# Reading a nanobody interface with general stress protein 26

Target, general stress protein 26 from Paracoccaceae: MADTKLAQTDPKAALWKQLGKLRAGMLGVEGSGQHMQPMSHHCDEAAAKLWFLTKRSTDLFRAIGPSSTAHFCIIAHDEDFHACLSGHIAEETDRAKLDEMWNPVVAAWFEGKDDPDLVMVSVKLRSAAIWASTSSTARFAYEIAKANVTDSDPEVGVHNVVTFA

Starting binder, a nanobody (VHH) of 118 residues: QLQLVESGGGLVQAGGSLRLSCTASGSSKLMGWFRQGPGKEREFVASIVVSNGTTYYADSVKGRFTISRDNAKNTLYLQMNSLKSEDTAVYYCAAITGESPAVYKDHWGKGTRVTVSS

Here is the predicted structure of the unmutated complex.
Amino acid sequence: MADTKLAQTDPKAALWKQLGKLRAGMLGVEGSGQHMQPMSHHCDEAAAKLWFLTKRSTDLFRAIGPSSTAHFCIIAHDEDFHACLSGHIAEETDRAKLDEMWNPVVAAWFEGKDDPDLVMVSVKLRSAAIWASTSSTARFAYEIAKANVTDSDPEVGVHNVVTFA
Amino acid sequence: QLQLVESGGGLVQAGGSLRLSCTASGSSKLMGWFRQGPGKEREFVASIVVSNGTTYYADSVKGRFTISRDNAKNTLYLQMNSLKSEDTAVYYCAAITGESPAVYKDHWGKGTRVTVSS
């Protein structure tokens, strides 16, 4: 079930919570002409960044310029939370962050941390659009009945745009 | 469909040794061992990167357990030495196949029981 109440009262907290539950999303560089690709994100809430490990030889990396914007789209497992995040994408060389991101699963696709094809990129978030909805039939029926009595729209979901500093 | 079959579990006294085996029906990117003790959640024990043999261990087993793989037999091993009562668990063989850290599939064996008596 989506946390519709949290998405209304603290949409950034709802977003970070959902990002933490998900293994990956679809990442794309604006204007590149390429399809979005599945990418495993590492959350950095304090910095308002998402971090990614990829290969230098990919079309994704080649599309990154000095002023490139990226979009990152997620869908929750229950399909009751959708978001599109946007921000500045750039190559990073922070060894401490690489050490933090490194784990046995990641290691399976690279030849160690010094793999010349290994590249780390970040997306410094500027904004995100969020859609959250109820997945309960009982909640849906309640909201329809409430709307008919109170002459108000049913509370079946929320849409928010948040900005990052 | 990758199949993983564990063997080698049993009863052993504290301080003893045991060797677990896991035969895989095909290739993978990463193989490893997890365990689940009574009333506990499943936890990571050790893993090995298939392409280059790099190993990883949980702190609780470092220096006592050794993970290895026989490429010709497509078999994963866990040599467990200096066993302690807290090592009592069902041990699961696991493997990862797929294209990337974002798009991969887990495979799990049915497990083999290890009991360490004090």

The site has two parts. One is a largely hydrophobic target helix, P104 to W109, with its flanking loops. The other includes target P38, M39 and S40, where a strand runs into a loop, and nearby R23.

At the start, binder K29, L30, V49, Y56, I96, P101 and Y104 lie against the helix, while binder A102 and V103 meet the strand. Binder N52 and Y56 hydrogen bond to target E111 and W102 respectively, and the backbones of binder E99 and Y104 bond to target W109 and R23.

Numbering is sequential along each chain and follows no antibody scheme. All structures and binding effects here are computed predictions, not experimental findings. Each mutant is built on, and compared with, the best design so far, called the baseline.

## 1. A102S

Per the model, A102S appears to compromise binding. Binder A102 nestles against target P38, M39 and S40, whereas the serine mutant cannot be placed reliably on the target. A hydroxyl may be unwelcome where a methyl group fits, but we have no new contacts to check this against. Alanine stays.

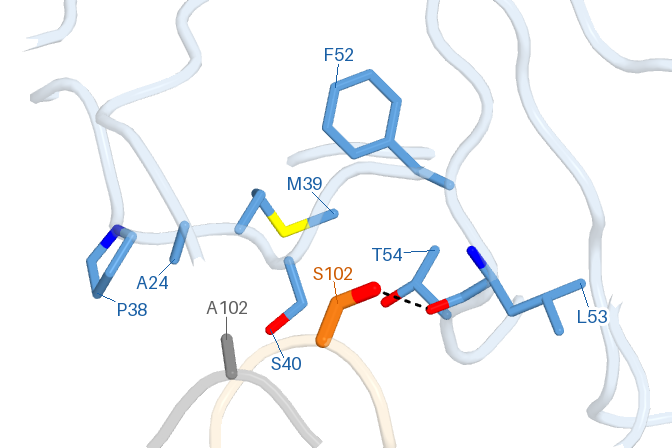
Binder swap A102S, with the old side chain gray, the new one orange, and target residues including P38, M39 and S40 blue. Each close-up shows one of several predicted models, with close polar atoms joined by dashes; the text goes by what most predictions agree on, which may be fewer bonds.

## 2. Y56W

With Y56W installed, the nanobody is predicted to be a superior binder. Tyrosine hydrogen bonds to target W102 and rests on P104 and A107; tryptophan lies against target N103 and P104. The bond to W102 goes, as does the one from binder N52 to target E111. The broader ring plausibly packs well enough to repay both losses. This mutant becomes the baseline.

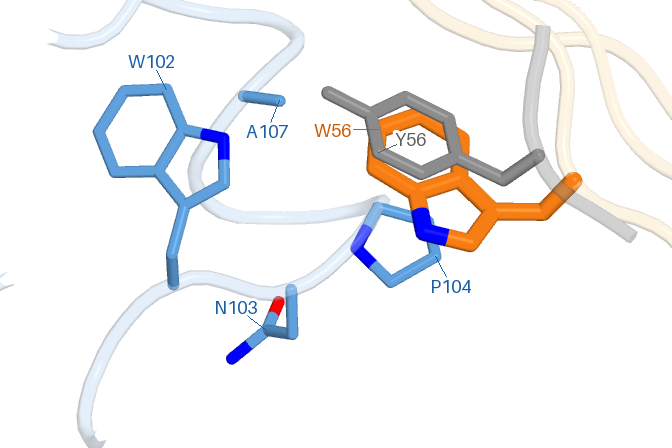
Y56W beside target W102, N103, P104 and A107.

## 3. S51Y

If we introduce S51Y, we expect looser binding. Serine only grazes target E111, while tyrosine presses against it. The ring may shield the carboxylate from water without offering a countercharge, so extra contact need not help. The swap is dropped.

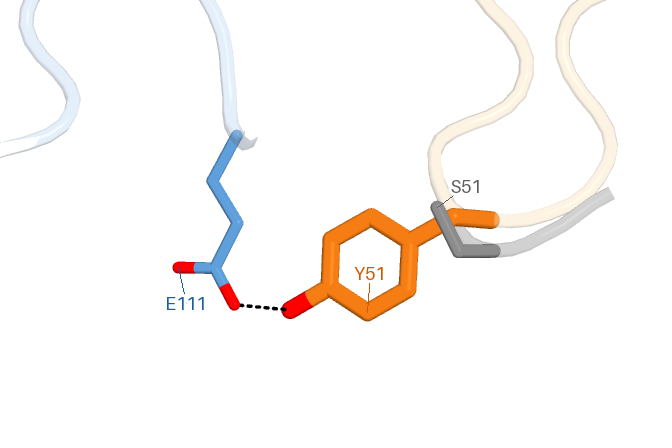
S51Y beside target E111.

## 4. A102I

In the prediction, A102I appears to compromise binding severely. Alanine's fit against target P38, M39 and S40 gives way to a complex with no dependable arrangement. Since both polar serine and bulky, hydrophobic isoleucine fare poorly, we infer a tight space suited to a methyl group. We keep alanine.

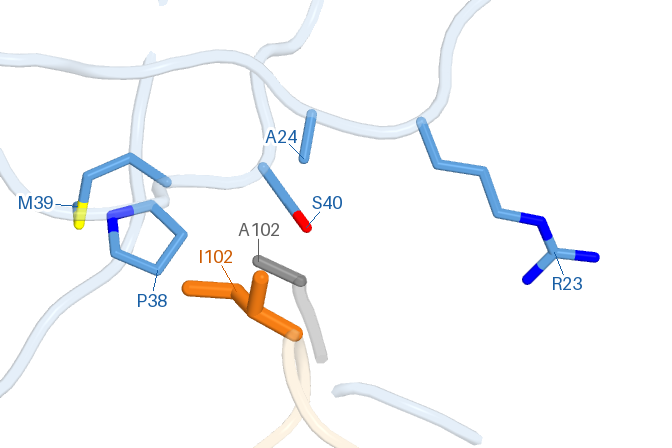
A102I among target R23, A24, P38, M39 and S40.

## 5. P101E

With P101E in place, the modelled binder is a better one. Proline leans on target W109, whereas glutamate hydrogen bonds to target S40 and H42 and lies along S40 and V106. The likely gain comes from a carboxylate that can accept hydrogen bonds from serine and histidine, which proline's side chain cannot do. P101E joins Y56W in the baseline.

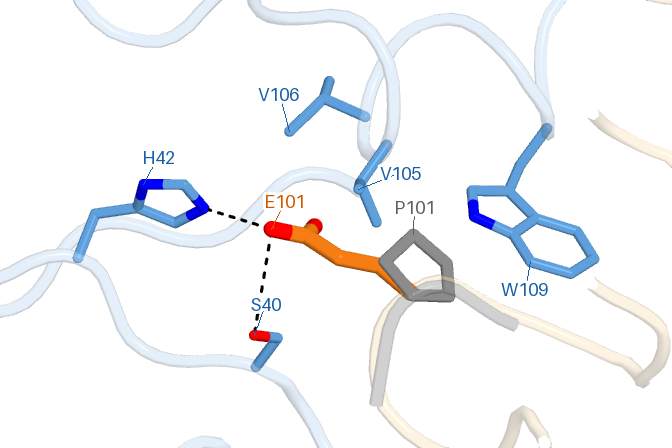
P101E with target S40, H42, V106 and W109.

## 6. S51R

If we introduce S51R, predicted binding holds about steady. Serine's marginal contact with target E111 becomes close packing and a salt bridge. The attraction may just offset the cost of ordering a flexible arginine and stripping water from both charges. The baseline is unchanged.

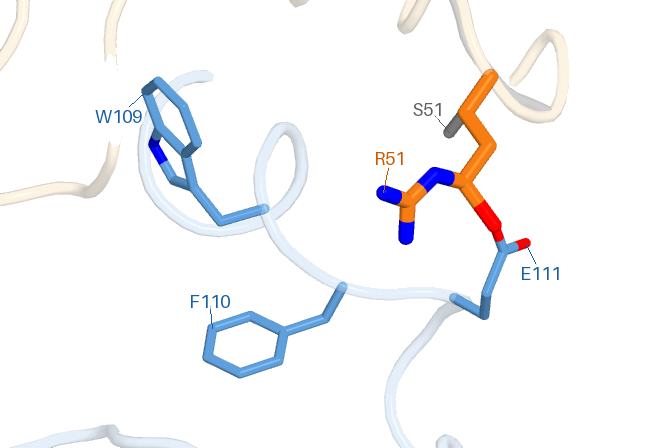
S51R near target W109, F110 and E111.

## 7. K105R

Per the model, K105R appears to be neutral. Neither lysine nor arginine keeps a lasting contact with the target, and the positive charge is conserved, so the interface has little to respond to. Lysine stays.

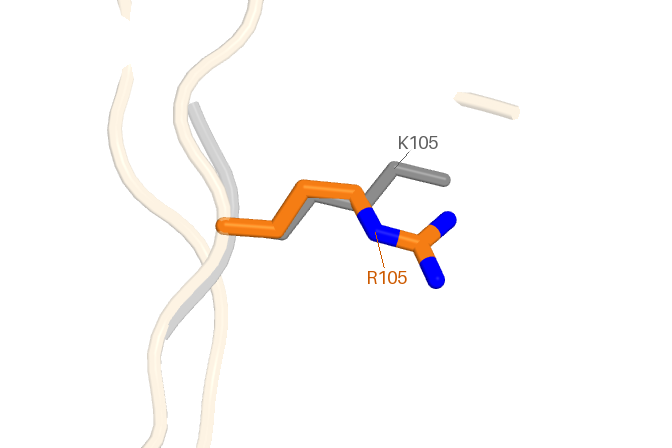
K105R, with no target residue close enough to draw.

## 8. E101K

With E101K installed, we expect a far inferior binder. Lysine still lies against target S40 and V106 and also reaches W109, but the hydrogen bonds to S40 and H42 disappear. Binder I96 also loses contact with target W109. Length alone seems insufficient: this spot probably favors a negatively charged acceptor over a positively charged donor. We retain glutamate.

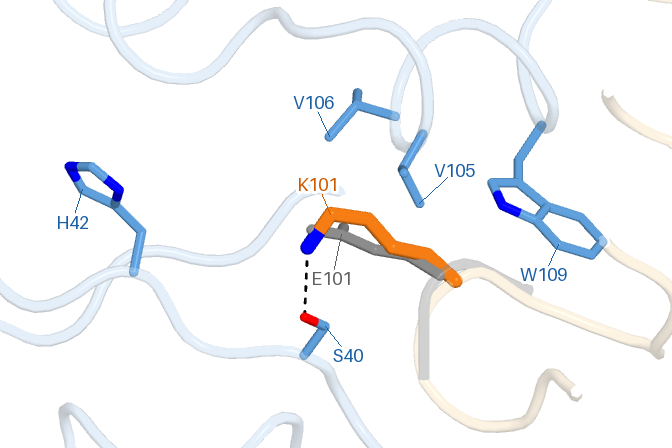
E101K with target S40, H42, V106 and W109.

## 9. G98M

If we make G98M, what the model shows is weaker binding. Glycine merely brushes target W109, while methionine covers V105, A108 and W109. Other contacts shift: binder W56 trades target W102 for A107, binder E101 trades packing on target S40 for W109 and F110, and binder I96 leaves target W109. Added bulk seems to disturb an existing fit, so glycine stays.

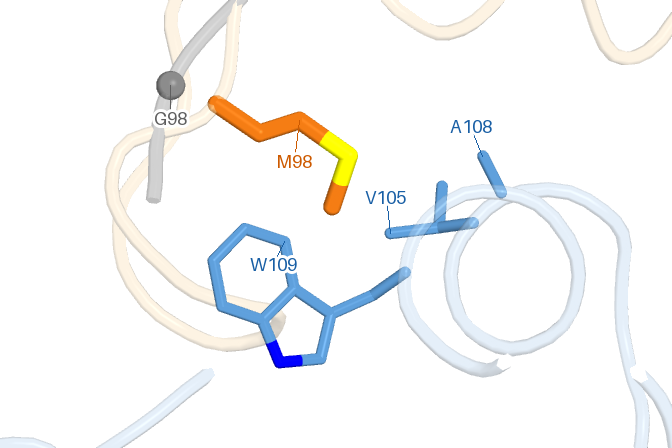
G98M against target V105, A108 and W109.

## 10. S51R/K105R

By the calculation, S51R/K105R appears to leave binding about the same. Where serine hardly reaches target E111, binder R51 forms a salt bridge with it, contacts target W109 through E111, and hydrogen bonds to the backbone of target A108 and F110. Binder position 105 remains disengaged. The contacts do not explain why this richer network brings no gain. Neither swap is kept.

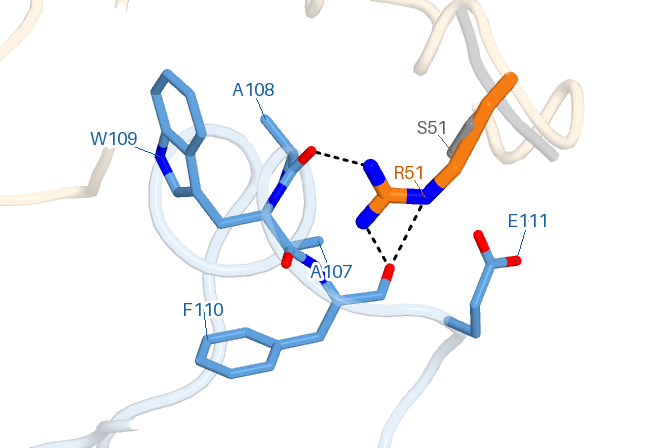
The S51R swap with target A108, W109, F110 and E111.

## 11. G98Y

With G98Y installed, the predicted binder is much poorer. Unlike glycine, tyrosine spreads over target V105, A108 and W109 and hydrogen bonds to the V105 backbone. Binder L30 gains target A108, binder W56 trades target W102 for A107, and binder E101 gains a bond to the target S40 backbone but loses its bond to H42. As with methionine, binder I96 parts from target W109, again suggesting crowding. We keep glycine.

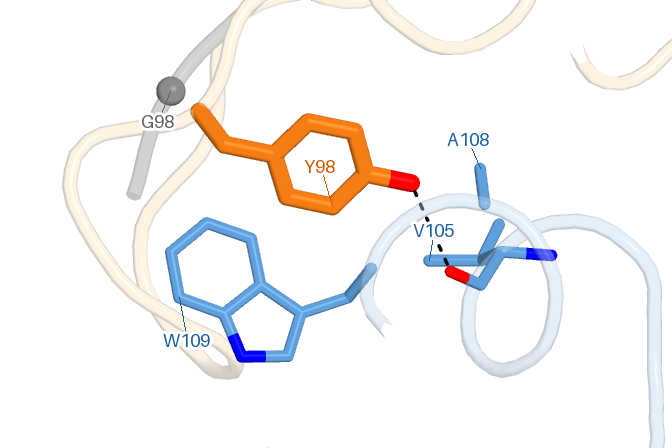
G98Y against target V105, A108 and W109.

## 12. L30D

If we introduce L30D, we expect far looser binding. Leucine covers target P104 and V105, while the aspartate mutant has no trustworthy docked structure. A charge is probably costly against this nonpolar patch, whose side chains cannot replace the water it would shed. Leucine stays.

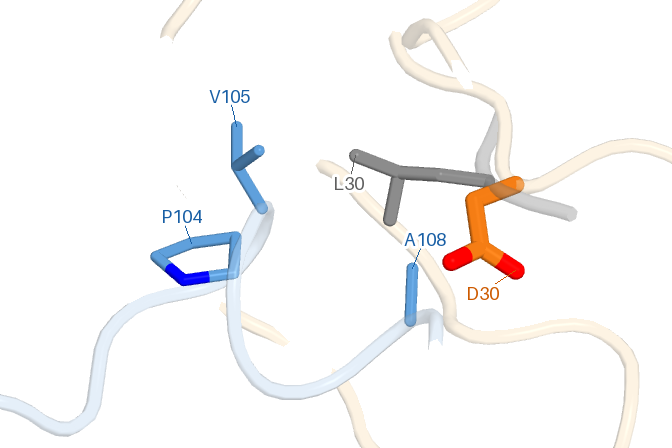
L30D laid onto the earlier design's pose, near target P104, V105 and A108.

## 13. N52S

Per the model, N52S appears to make little difference. In this baseline, asparagine only skims target F110, E111 and G112, and serine skims just E111. Binder E101 now bonds to target S40 through its backbone instead of its side chain. Binder position 52 seems peripheral, and the swap is not adopted.

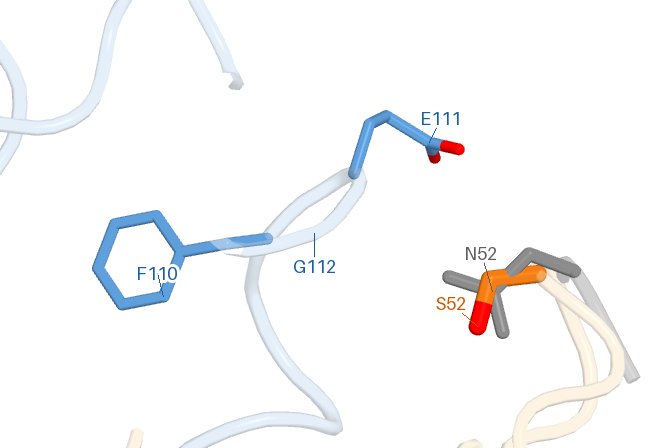
N52S near target F110, E111 and G112.

## 14. S51R/D106E

With S51R/D106E installed, the nanobody is predicted to be a stronger binder. Arginine again replaces serine's faint contact with a salt bridge to target E111. Binder D106 has no persistent partner, while the longer E106 just reaches target R23, perhaps adding weak electrostatic attraction. Because S51R alone is neutral, the gain points to D106E or to the combination; D106E is not tested by itself. Both swaps enter the baseline.

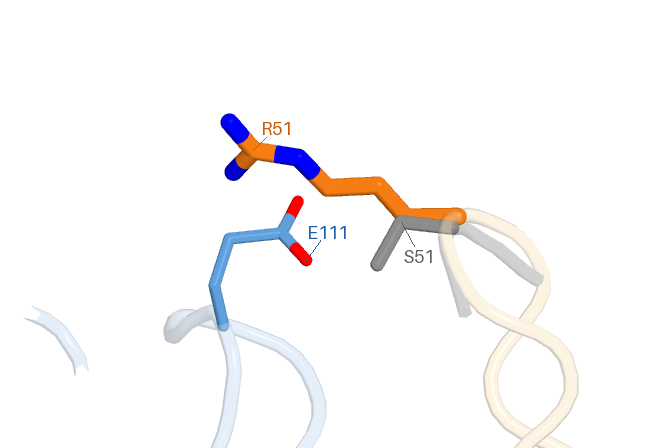
The S51R swap beside target E111.

## 15. K105R

If we introduce K105R on this new baseline, computed binding stays about level. Even next to binder E106, neither lysine nor arginine engages the target consistently. We again keep lysine.

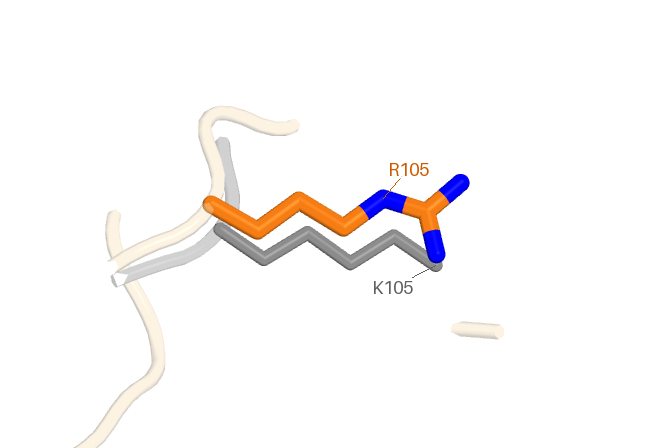
K105R, with no target residue within drawing range.

## 16. E101P

In the prediction, E101P appears to weaken binding. Proline returns to target W109, and the backbone of binder E99 regains its bond to that residue. However, glutamate's bonds to target S40 and H42 vanish, and binder I96 loses target W109. This reversal supports our reading of mutant 5, and glutamate stays.

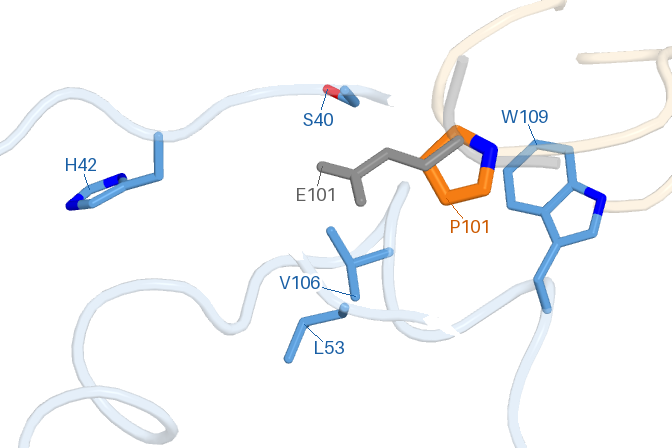
E101P with target S40, H42, V106 and W109.

## 17. Y104M

With Y104M in place, the modelled binder is inferior. Methionine keeps tyrosine's backbone bond to target R23 and its contacts with R23, V105 and W109. Binder E101, however, loses its bond to target H42 and its contact with V106. The rigid ring may help hold the binder loop in position. We retain tyrosine.

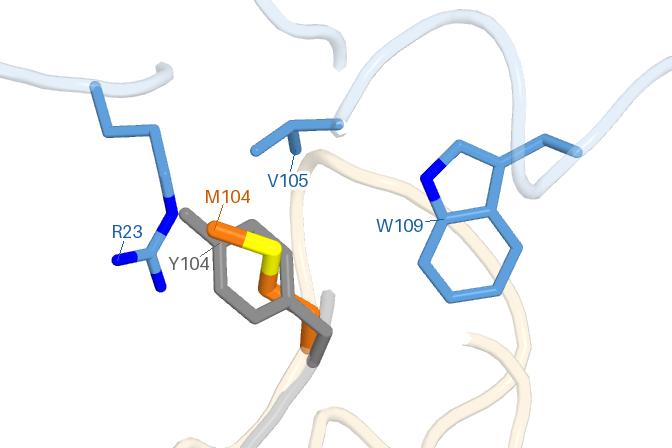
Y104M against target R23, V105 and W109.

## 18. S100G/A102S

If we introduce S100G/A102S, we expect much looser binding. Binder position 100 grazes target W109 both before and after. Binder S102 keeps alanine's partners and adds hydrogen bonds, to the target P38 backbone and from its own backbone to target S40. Binder E101 switches its bond with S40 from side chain to backbone.

These contacts do not account for so large a loss. Glycine may loosen the loop, and A102S is already unfavorable in mutant 1, but we cannot apportion the effect. Both swaps are dropped.

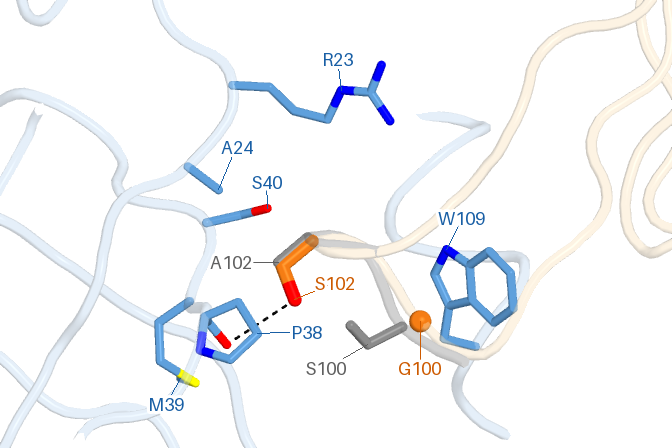
S100G/A102S with target residues including P38, M39, S40 and W109.

## The resulting design and its lessons

The best design is mutant 14, which carries S51R/Y56W/P101E/D106E. It is predicted to bind far better than the starting nanobody, and its interface is modelled with confidence.

Final sequence: QLQLVESGGGLVQAGGSLRLSCTASGSSKLMGWFRQGPGKEREFVASIVVRNGTTWYADSVKGRFTISRDNAKNTLYLQMNSLKSEDTAVYYCAAITGESEAVYKEHWGKGTRVTVSS

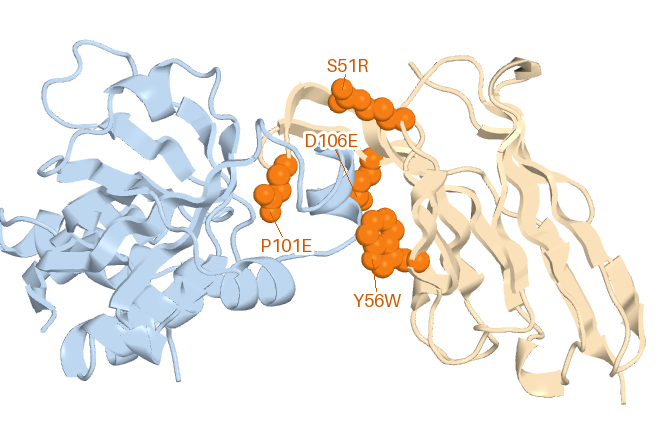
The whole final complex, with the target pale blue, the binder pale orange, and side chains that differ from the start as orange spheres.

The predictions favor hydrophobic cover for the target helix. Binder L30 meets target P104 and V105, binder V49 meets A107 and A108, and binder K29 and I96 meet W109. Aromatic rings suit two binder positions: tryptophan at 56, over target N103, P104 and A107, and tyrosine at 104, against target R23, V105 and W109.

Across the site, the predictions favor glutamate at binder 101 to bond with target S40 and H42, and a small, nonpolar alanine at binder 102, which joins binder V103 against target P38. At the rim, binder R51 and E106 are favored together, facing the opposite charges of target E111 and R23. The conservative swaps at binder 52 and 105 matter little.

In the binder, the predictions argue against a negative charge at 30, tyrosine at 51, bulk at 98, lysine or proline at 101, a larger or more polar residue at 102, and loss of the ring at 104. Above all, they disfavor new contacts that come at the expense of the helix packing or the hydrogen bonds of binder E101.